# A nanobody against a bacterial globin

A tyrosine stood out at our target site, a large aromatic ring on a mostly helical surface rich in threonines and aliphatic side chains. It belonged to a globin domain-containing protein from Streptomycetaceae, and our binder was a nanobody. Every structure and binding effect described here was predicted, and none was measured.

The target sequence: MTADISLIRSSFAAVQPHSSQVTEYFYDHLFTHNPGVRPLFAAHLDEQRDRLWAALGALVANLENTDTLTGMLQNLGRRHAGYGALAEHYPAVGTSLIAALRHCAGDAWTPAVEESWTAVYGVISSTMVAAGEAAQS

The starting nanobody: QLQLVESGGGLVQAGGSMRLSCAASGSIYLYKMGWHRQAPGKQRELVAAIDLLRTYYDDSVKGRFTISRDNTKNTVYLQMNSLKVEDTAVYYCARQRYTLTGTRNYWGQGTQVTVSS

The two are predicted to dock like this:
């Protein structure tokens, strides 16, 4: 396990007892700063919060399993494109996700942790965007 | 700070092969690594890139160039086959740093590749 993956997993474990606070902060931050994306996120936010956390946990667990990670991200990208998610939405989502993790991790959040999460989100978002665009063409 | 050191450049005949290496002073696993090139009087252009899950090649090098990496050595490679005179350039290794407001690159010093006819 690389040092980058260790940073991701240790910071994720630090926020895991606060998973509902992370997801609540995420959606609040996202909709406050990007009210135009709210229609993409249906009226049942409590169910979506649980799904978000489970998906994030599965992605973190598979960072060293690139075949599994690729399949997961391609499936997620196709599903989100079917719901109307576009490439332009992913930066806003990433900003709010990082903000939520930073907020809930407190002193565990260092510049190295933030750089590692930002890099992981880059891989996640680019893979999802590519899969969604391929499915819609 | 992160350092990137390219090696392996030099003079080669058209049709020949050459392998470039880029040694990073830090981890490359989660990051997008790329090879760019700059011919005299031209702008620097992306040639090939590799991240955790995907590769990219410019159309001018597809089928001839292969990017690869060794994460245990924090090293990225560019295997260049069937070299053409137009491949002559300084080749730069880059590590892309994602920020949510944009991207930045860490650059190496470059290595010269000269393809003679």
């Amino acid at each position: 396990m690389t040092a980058d993956i260790s940073l991701i997993r240790s910071s994720f474990a630090a926020v895991q007892p606060h998973s509902s606070q992370v997801t609540e902060y995420f959606y609040d931050h996202l909709f406050t700063h990007n009210p135009g994306v709210r229609p993409l996120f249906a009226a049942h936010l409590d169910e979506q919060r649980d799904r978000l956390w489970a998906a994030l946990g599965a992605l973190v667990a598979n960072l060293e399993n690139t075949d599994t990670l690729t399949g997961m991200l391609q499936n997620l990208g196709r599903r989100h494109a079917g719901y109307g998610a576009l490439a332009e939405h992913y930066p806003a989502v990433g900003t709010s996700l990082i903000a939520a993790l930073r907020h809930c991790a407190g002193d565990a959040w260092t510049p190295a942790v933030e750089e590692s999460w930002t890099a992981v989100y880059g891989v996640i978002s680019s893979t999802m965007v590519a899969a969604g665009e391929a499915a819609q063409s | 700070q992160l350092q990137l050191v390219e090696s392996g450049g030099g003079l080669v005949q058209a049709g020949g092969s050459m392998r470039l290496s880029c040694a990073a002073s830090g981890s490359i696993y989660l990051y997008k690594m790329g090879w760019h090139r700059q011919a005299p009087g031209k702008q620097r252009e992306l040639v090939a890139a590799i991240d955790l899950l995907r590769t990219y090649y410019d159309d001018s090098v597809k089928g001839r160039f292969t990017i690869s990496r060794d994460n245990t050595k924090n090293t990225v490679y560019l295997q260049m086959n069937s070299l053409k005179v137009e491949d002559t350039a300084v080749y730069y290794c880059a590590r892309q740093r994602y920020t949510l407001t944009g991207t930045r690159n860490y650059w190496g010093q470059g290595t010269q590749v000269t393809v003679s006819s």

Residues were numbered sequentially along each chain, without an antibody numbering scheme. Each design was made from, and compared with, the best one so far, which I'll call the parent sequence.

## CDR2 and CDR3 along the target helices

We began with Asp51Asn + Thr99Arg, and predicted binding was improved. In CDR2, Asp51 had only grazed the target's Ser126, whereas the neutral amide of Asn51 hydrogen-bonded to it and rested against Val123. In CDR3, position 99 stayed at the fringe of target Thr118. The contacts pointed toward Asn51, but the mutations were never separated. Both were carried forward.

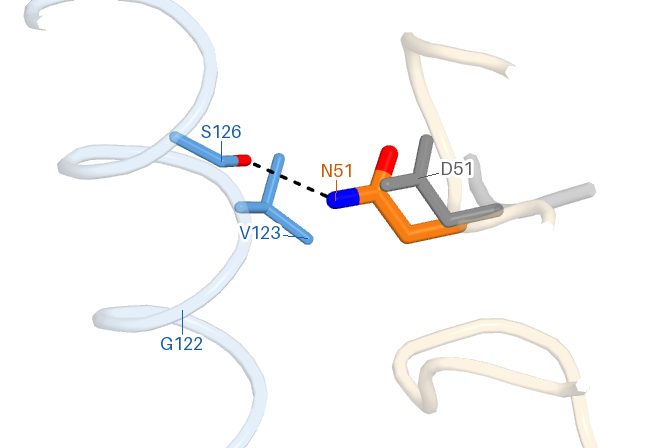
Asp51Asn, with the old side chain in gray, the new one in orange, and target Gly122, Val123 and Ser126 in blue. Only one of the repeated predictions is pictured each time, with dashes for its possible hydrogen bonds; the discussion ignores those that don't recur across predictions.

Next came Arg54Ile + Tyr98His + Leu100Phe, which ranked better. Leu100 had touched target Gly94 and Tyr121. The phenylalanine kept those, reached Pro91 and Thr118, and made a backbone hydrogen bond to Thr95. A broad ring plausibly suited the space beside a glycine, though its own share was unknown. Ile54 retained target Ser126 and Thr127, while His98 kept Thr118 and lost Glu115. All three entered the parent sequence.

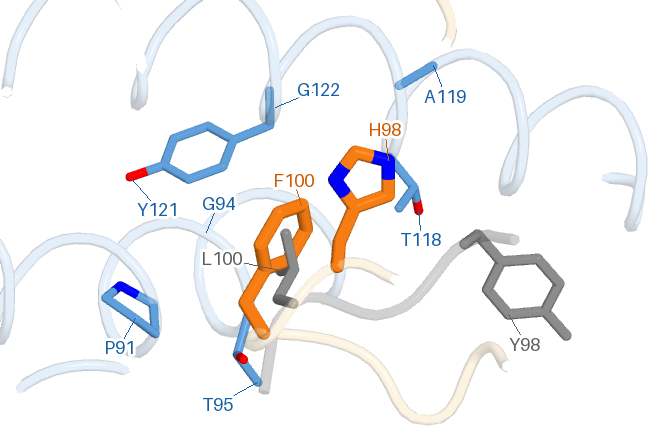
Leu100Phe and Tyr98His near target Pro91, Gly94, Thr95, Thr118 and Tyr121.

## CDR1 at the target's N-terminus

Tyr29Leu was predicted to be strongly deleterious. The tyrosine had lain against target Thr2 and Ile5 while hydrogen-bonding to the backbone of Leu63. Leucine preserved the packing but had no polar group to supply that bond. Farther away, the binder's Asn51 lost its bond to Ser126. Tyr29 stayed.

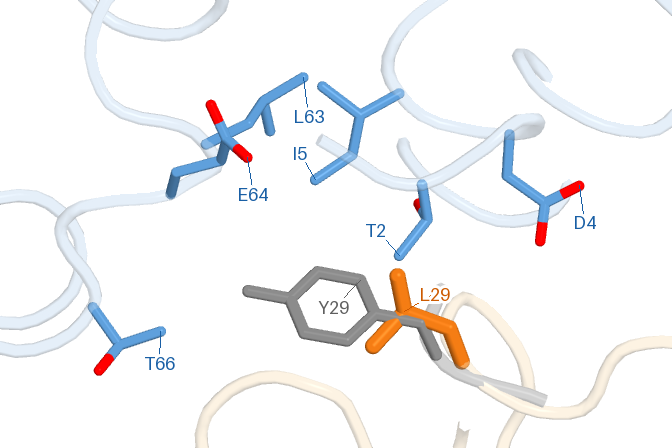
Tyr29Leu near target Thr2, Ile5 and Leu63.

## Around the target's Gly122 and Val123

His98Tyr was computed to be favorable. Histidine had contacted target Thr118, and the restored tyrosine lay over Gly122, where the absence of a side chain may have left room for a larger ring. Although the binder's Ser27 lost its hydrogen bond to target Asp4, Tyr98 was carried forward. Notice that a favorable combination had contained a mutation worth undoing.

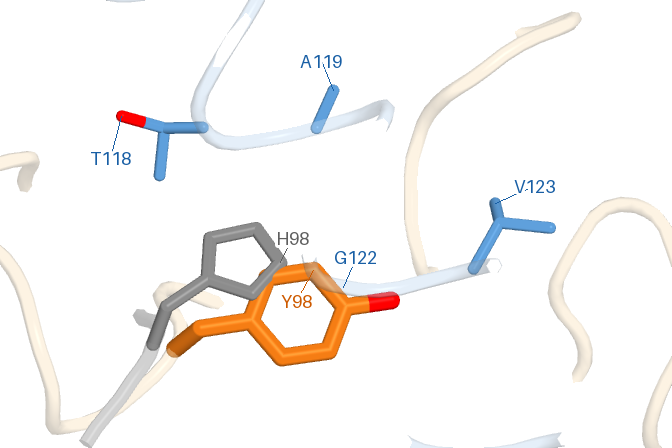
His98Tyr beside target Thr118, Ala119, Gly122 and Val123.

With Leu53Asn, predicted binding was greatly reduced. This CDR2 leucine had nestled among target Thr66, Leu69, Val123 and Thr127. Asparagine kept only Thr66 from that group and hydrogen-bonded to Asp67 and Thr70 as the nanobody shifted. The new polar bonds apparently could not repay the lost hydrophobic packing, and Leu53 was retained.

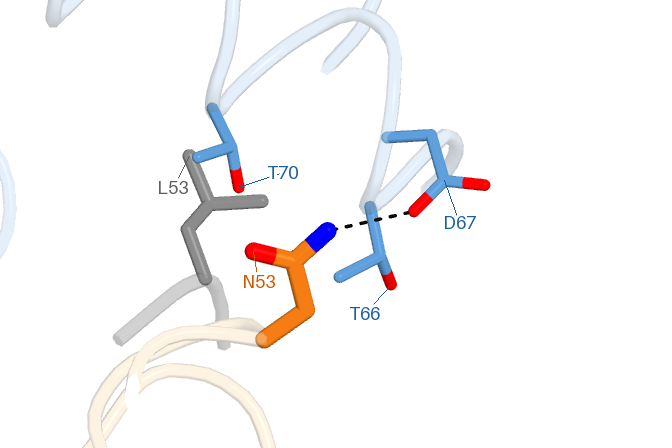
Leu53Asn with target Thr66, Asp67 and Thr70, the old binder superimposed on the new pose.

## CDR3 and CDR1 on either side of the site

The calculation strongly disfavored Phe100Gln. The ring had covered target Pro91, Gly94, Thr118 and Tyr121, and glutamine left them for Tyr90 and Ser125. The backbone bond to Thr95 disappeared too. A flexible, polar side chain seemed a poor substitute here, so the parent sequence stood.

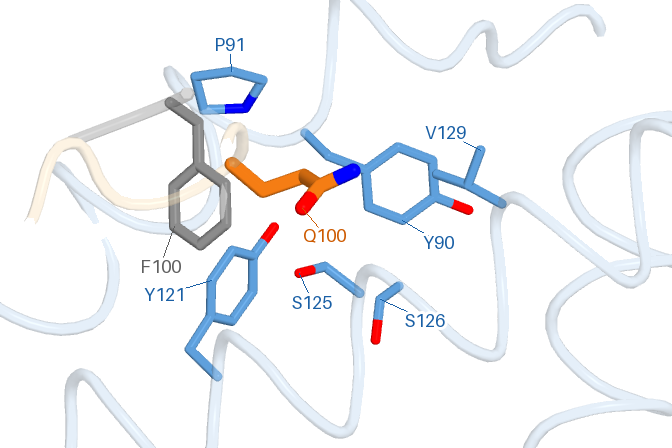
Phe100Gln with target Tyr90, Pro91, Tyr121 and Ser125, the old binder superimposed on the new pose.

Tyr29His + Thr103His ranked far worse. His29 still bonded to the backbone of target Leu63 but gave up Thr2 and Ile5, the reverse of what leucine had done. In CDR3, His103 lost the threonine's contact with target Thr118. Either loss could have mattered, and neither mutation was kept.

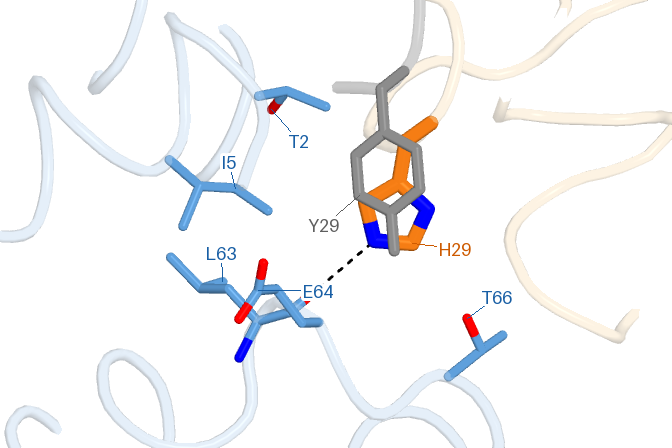
Tyr29His near target Thr2, Ile5 and Leu63.

Arg95Ser was predicted to be beneficial. Arg95, at the base of CDR3, had formed a salt bridge with target Glu115, while serine made no lasting contact. So where did the gain come from? The binder's Arg97 now formed a salt bridge with target Asp4 and leaned on Ala119, taking over both partners from Tyr31 in CDR1. The smaller residue may have allowed this rearrangement. Ser95 joined the parent sequence.

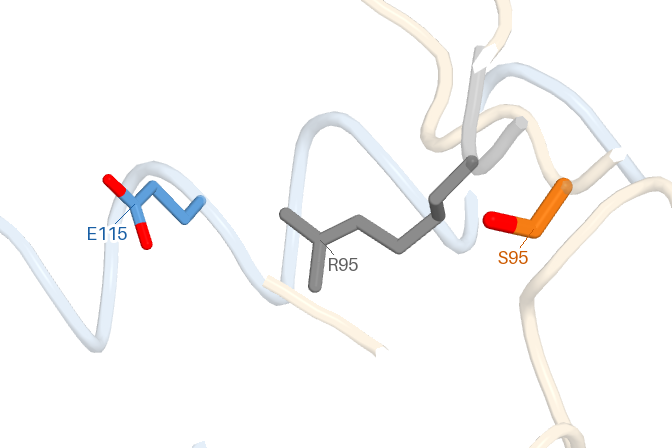
Arg95Ser and target Glu115.

Phe100Pro was computed to be highly unfavorable. By then the phenylalanine spanned target Pro91, Gly94, Thr95, Ile98, Thr118 and Tyr121, bridging two helices. Proline held on to none of them. It probably lacked the reach, and its constrained backbone may also have distorted the loop. Phe100 remained.

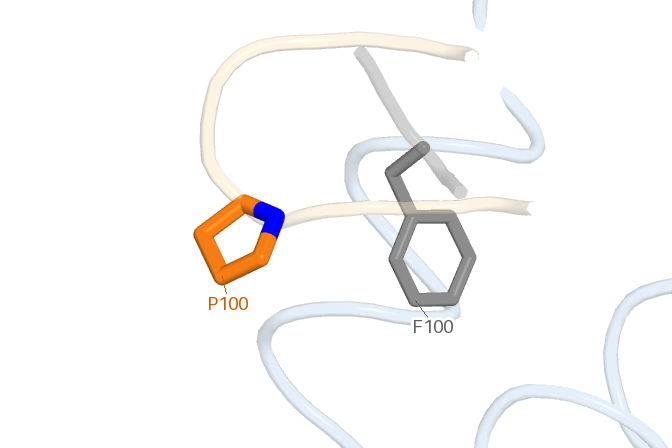
Phe100Pro, the old binder superimposed on the new pose, with no target residue near enough to draw.

## Across the three loops

For Tyr29Leu + Arg97Glu + Arg99Ser, predicted binding was sharply reduced. The nanobody could not be placed reliably, so only the old contacts offered clues. Leu29 had already fared badly alone, and Glu97 put a negative charge where arginine had paired with the target's acidic Asp4. Arg99 had merely brushed target Glu115 and Thr118. The design was dropped.

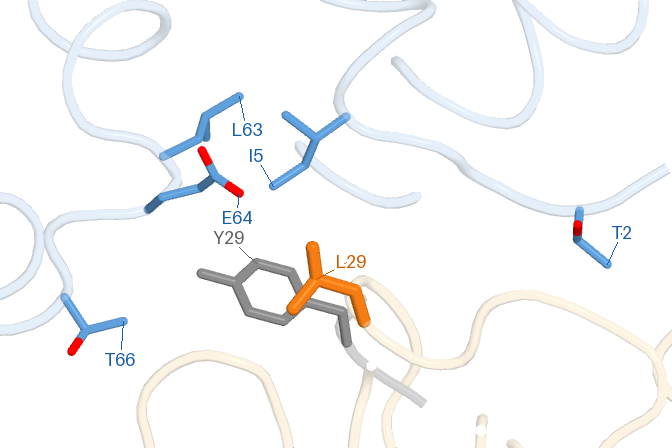
Tyr29Leu with target Thr2, Ile5, Leu63, Glu64 and Thr66.

Asn51Phe + Tyr98Gln was heavily disfavored, again without a trustworthy pose. Phenylalanine could not reproduce the asparagine's hydrogen bond to target Ser126, and glutamine removed the ring that had covered Thr118 and Gly122. Both explanations remained inferences, and the parent sequence was unchanged.

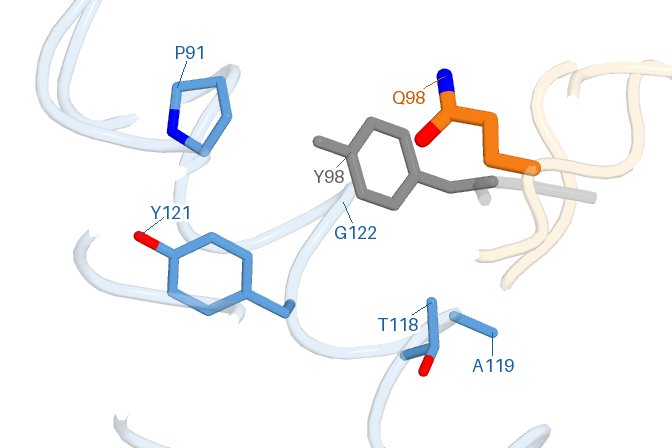
Tyr98Gln, overlaid on the earlier pose, near target Thr118, Tyr121 and Gly122.

Leu53Tyr + Arg97Ile + Phe100His ranked much worse, and its binding geometry was uncertain. Tyrosine may have been too bulky for the leucine's place between target Leu69 and Val123. Isoleucine could not form the salt bridge to Asp4, and histidine offered a smaller, more polar ring to the surface around Gly94. All three were discarded, with their separate effects unresolved.

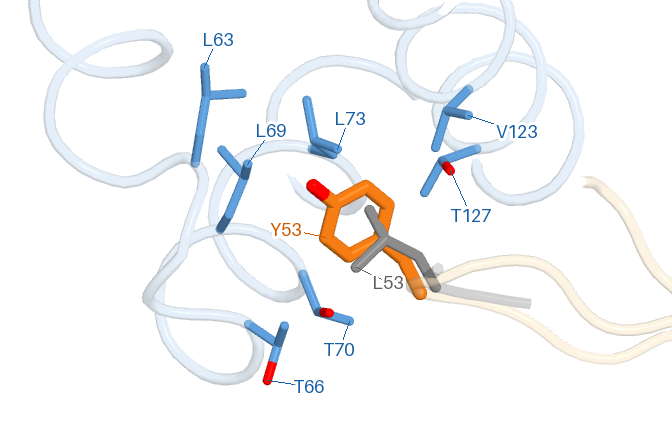
Leu53Tyr among target Thr66, Leu69, Thr70, Val123 and Thr127.

Leu52Trp + Phe100Ser was predicted to be severely deleterious. In CDR2, tryptophan kept the leucine's contacts with target Thr66 and Val123 and added Leu69 and Leu73. Its neighbor Leu53, however, lost Leu69 and Val123, perhaps through crowding. Ser100 traded all the ring's packing for a hydrogen bond to target Glu115. The earlier changes at position 100 made serine a likely cause, without clearing tryptophan. Neither was kept.

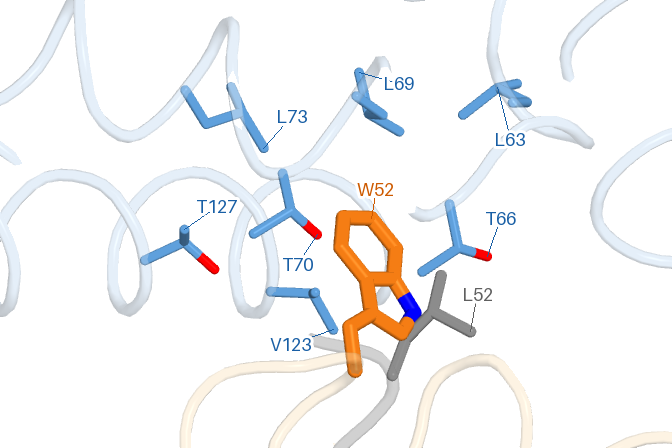
Leu52Trp among target Thr66, Leu69, Leu73 and Val123.

## CDR1 and its partners at the interface

Tyr29Phe + Tyr98His was computed to be very unfavorable. Phe29 touched target Ile5 and Leu63, but without the hydroxyl it lost the backbone hydrogen bond, and Thr2 slipped away as well. His98 kept target Thr118 and Gly122, so its contacts explained little, although histidine had ranked below tyrosine there before. Both mutations may have contributed, and both tyrosines stayed.

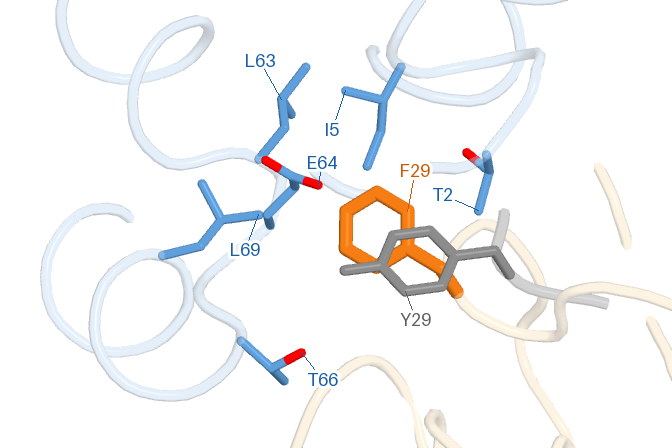
Tyr29Phe near target Thr2, Ile5 and Leu63.

With Tyr29Arg, predicted binding was greatly reduced. Arginine held only target Thr2, losing Ile5 and the bond to Leu63. It had length and hydrogen-bond donors, but a flexible, charged chain apparently could not replace a rigid ring with a hydroxyl at its tip. The mutation was set aside.

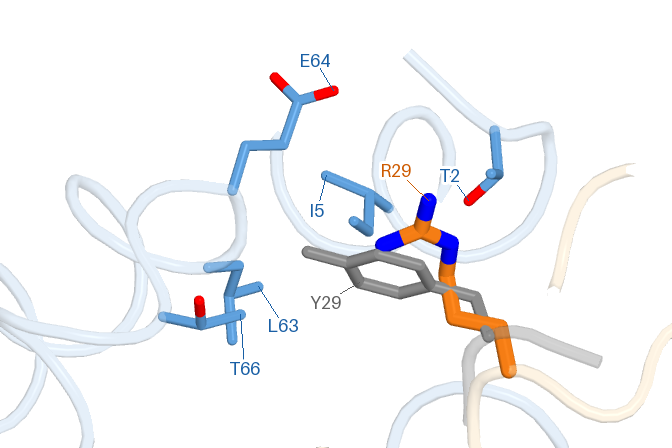
Tyr29Arg near target Thr2, Ile5, Leu63 and Glu64.

Leu30Met + Leu53Glu + Tyr98Asn ranked far worse, and no dependable complex emerged. Leu30 had rested against target Asp4, Ala119 and Val120, and the effect of methionine alone was unknown. Glu53 brought a charge to a largely nonpolar patch where asparagine had already been disfavored, while Asn98 removed the ring over target Gly122. The parent sequence was retained.

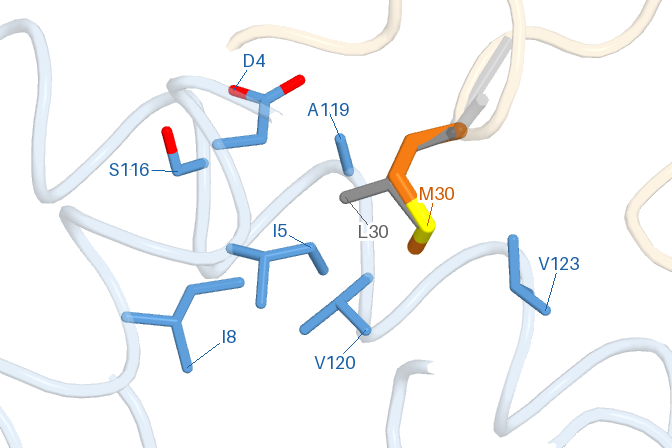
Leu30Met, overlaid on the earlier pose, near target Asp4, Ile5, Ala119 and Val120.

## The whole interface

The best design overall was the one produced by Arg95Ser. It carried Asp51Asn + Arg54Ile + Arg95Ser + Thr99Arg + Leu100Phe, ranked far better than the start, and had a confidently predicted interface.

Its sequence: QLQLVESGGGLVQAGGSMRLSCAASGSIYLYKMGWHRQAPGKQRELVAAINLLITYYDDSVKGRFTISRDNTKNTVYLQMNSLKVEDTAVYYCASQRYRFTGTRNYWGQGTQVTVSS

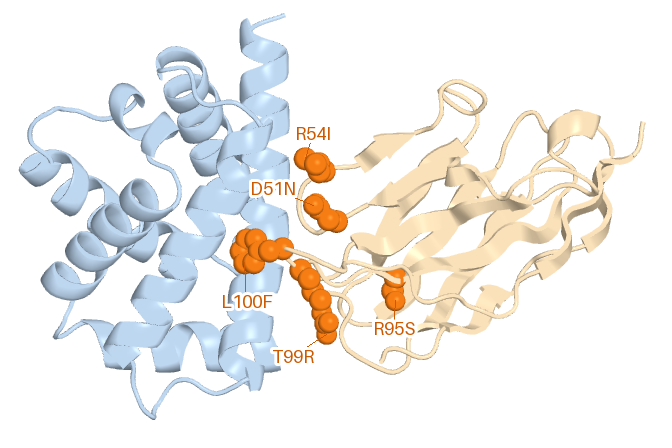
The final complex, with the target in pale blue, the binder in pale orange, and side chains that differ from the start as orange spheres.

So what did this target want? The predictions most clearly favored three binder anchors. At position 29 they preferred tyrosine, the only residue tried that both packed against target Thr2 and Ile5 and bonded to the Leu63 backbone. At 53 they preferred a nonpolar leucine between target Leu69 and Val123. At 100 they preferred phenylalanine, spread across the surface around target Gly94 and Tyr121.

Around those anchors, the calculation favored tyrosine over histidine at 98, and serine over arginine at 95, with Arg97 pairing with target Asp4. The binder's Asn51 supplied a hydrogen bond to Ser126, and Leu30, Leu52 and Ile54 added packing, though these residues and Arg97 were only ever changed in combinations.

The predictions argued against replacing an anchor with a smaller, more polar or charged side chain, even when the replacement found new hydrogen bonds.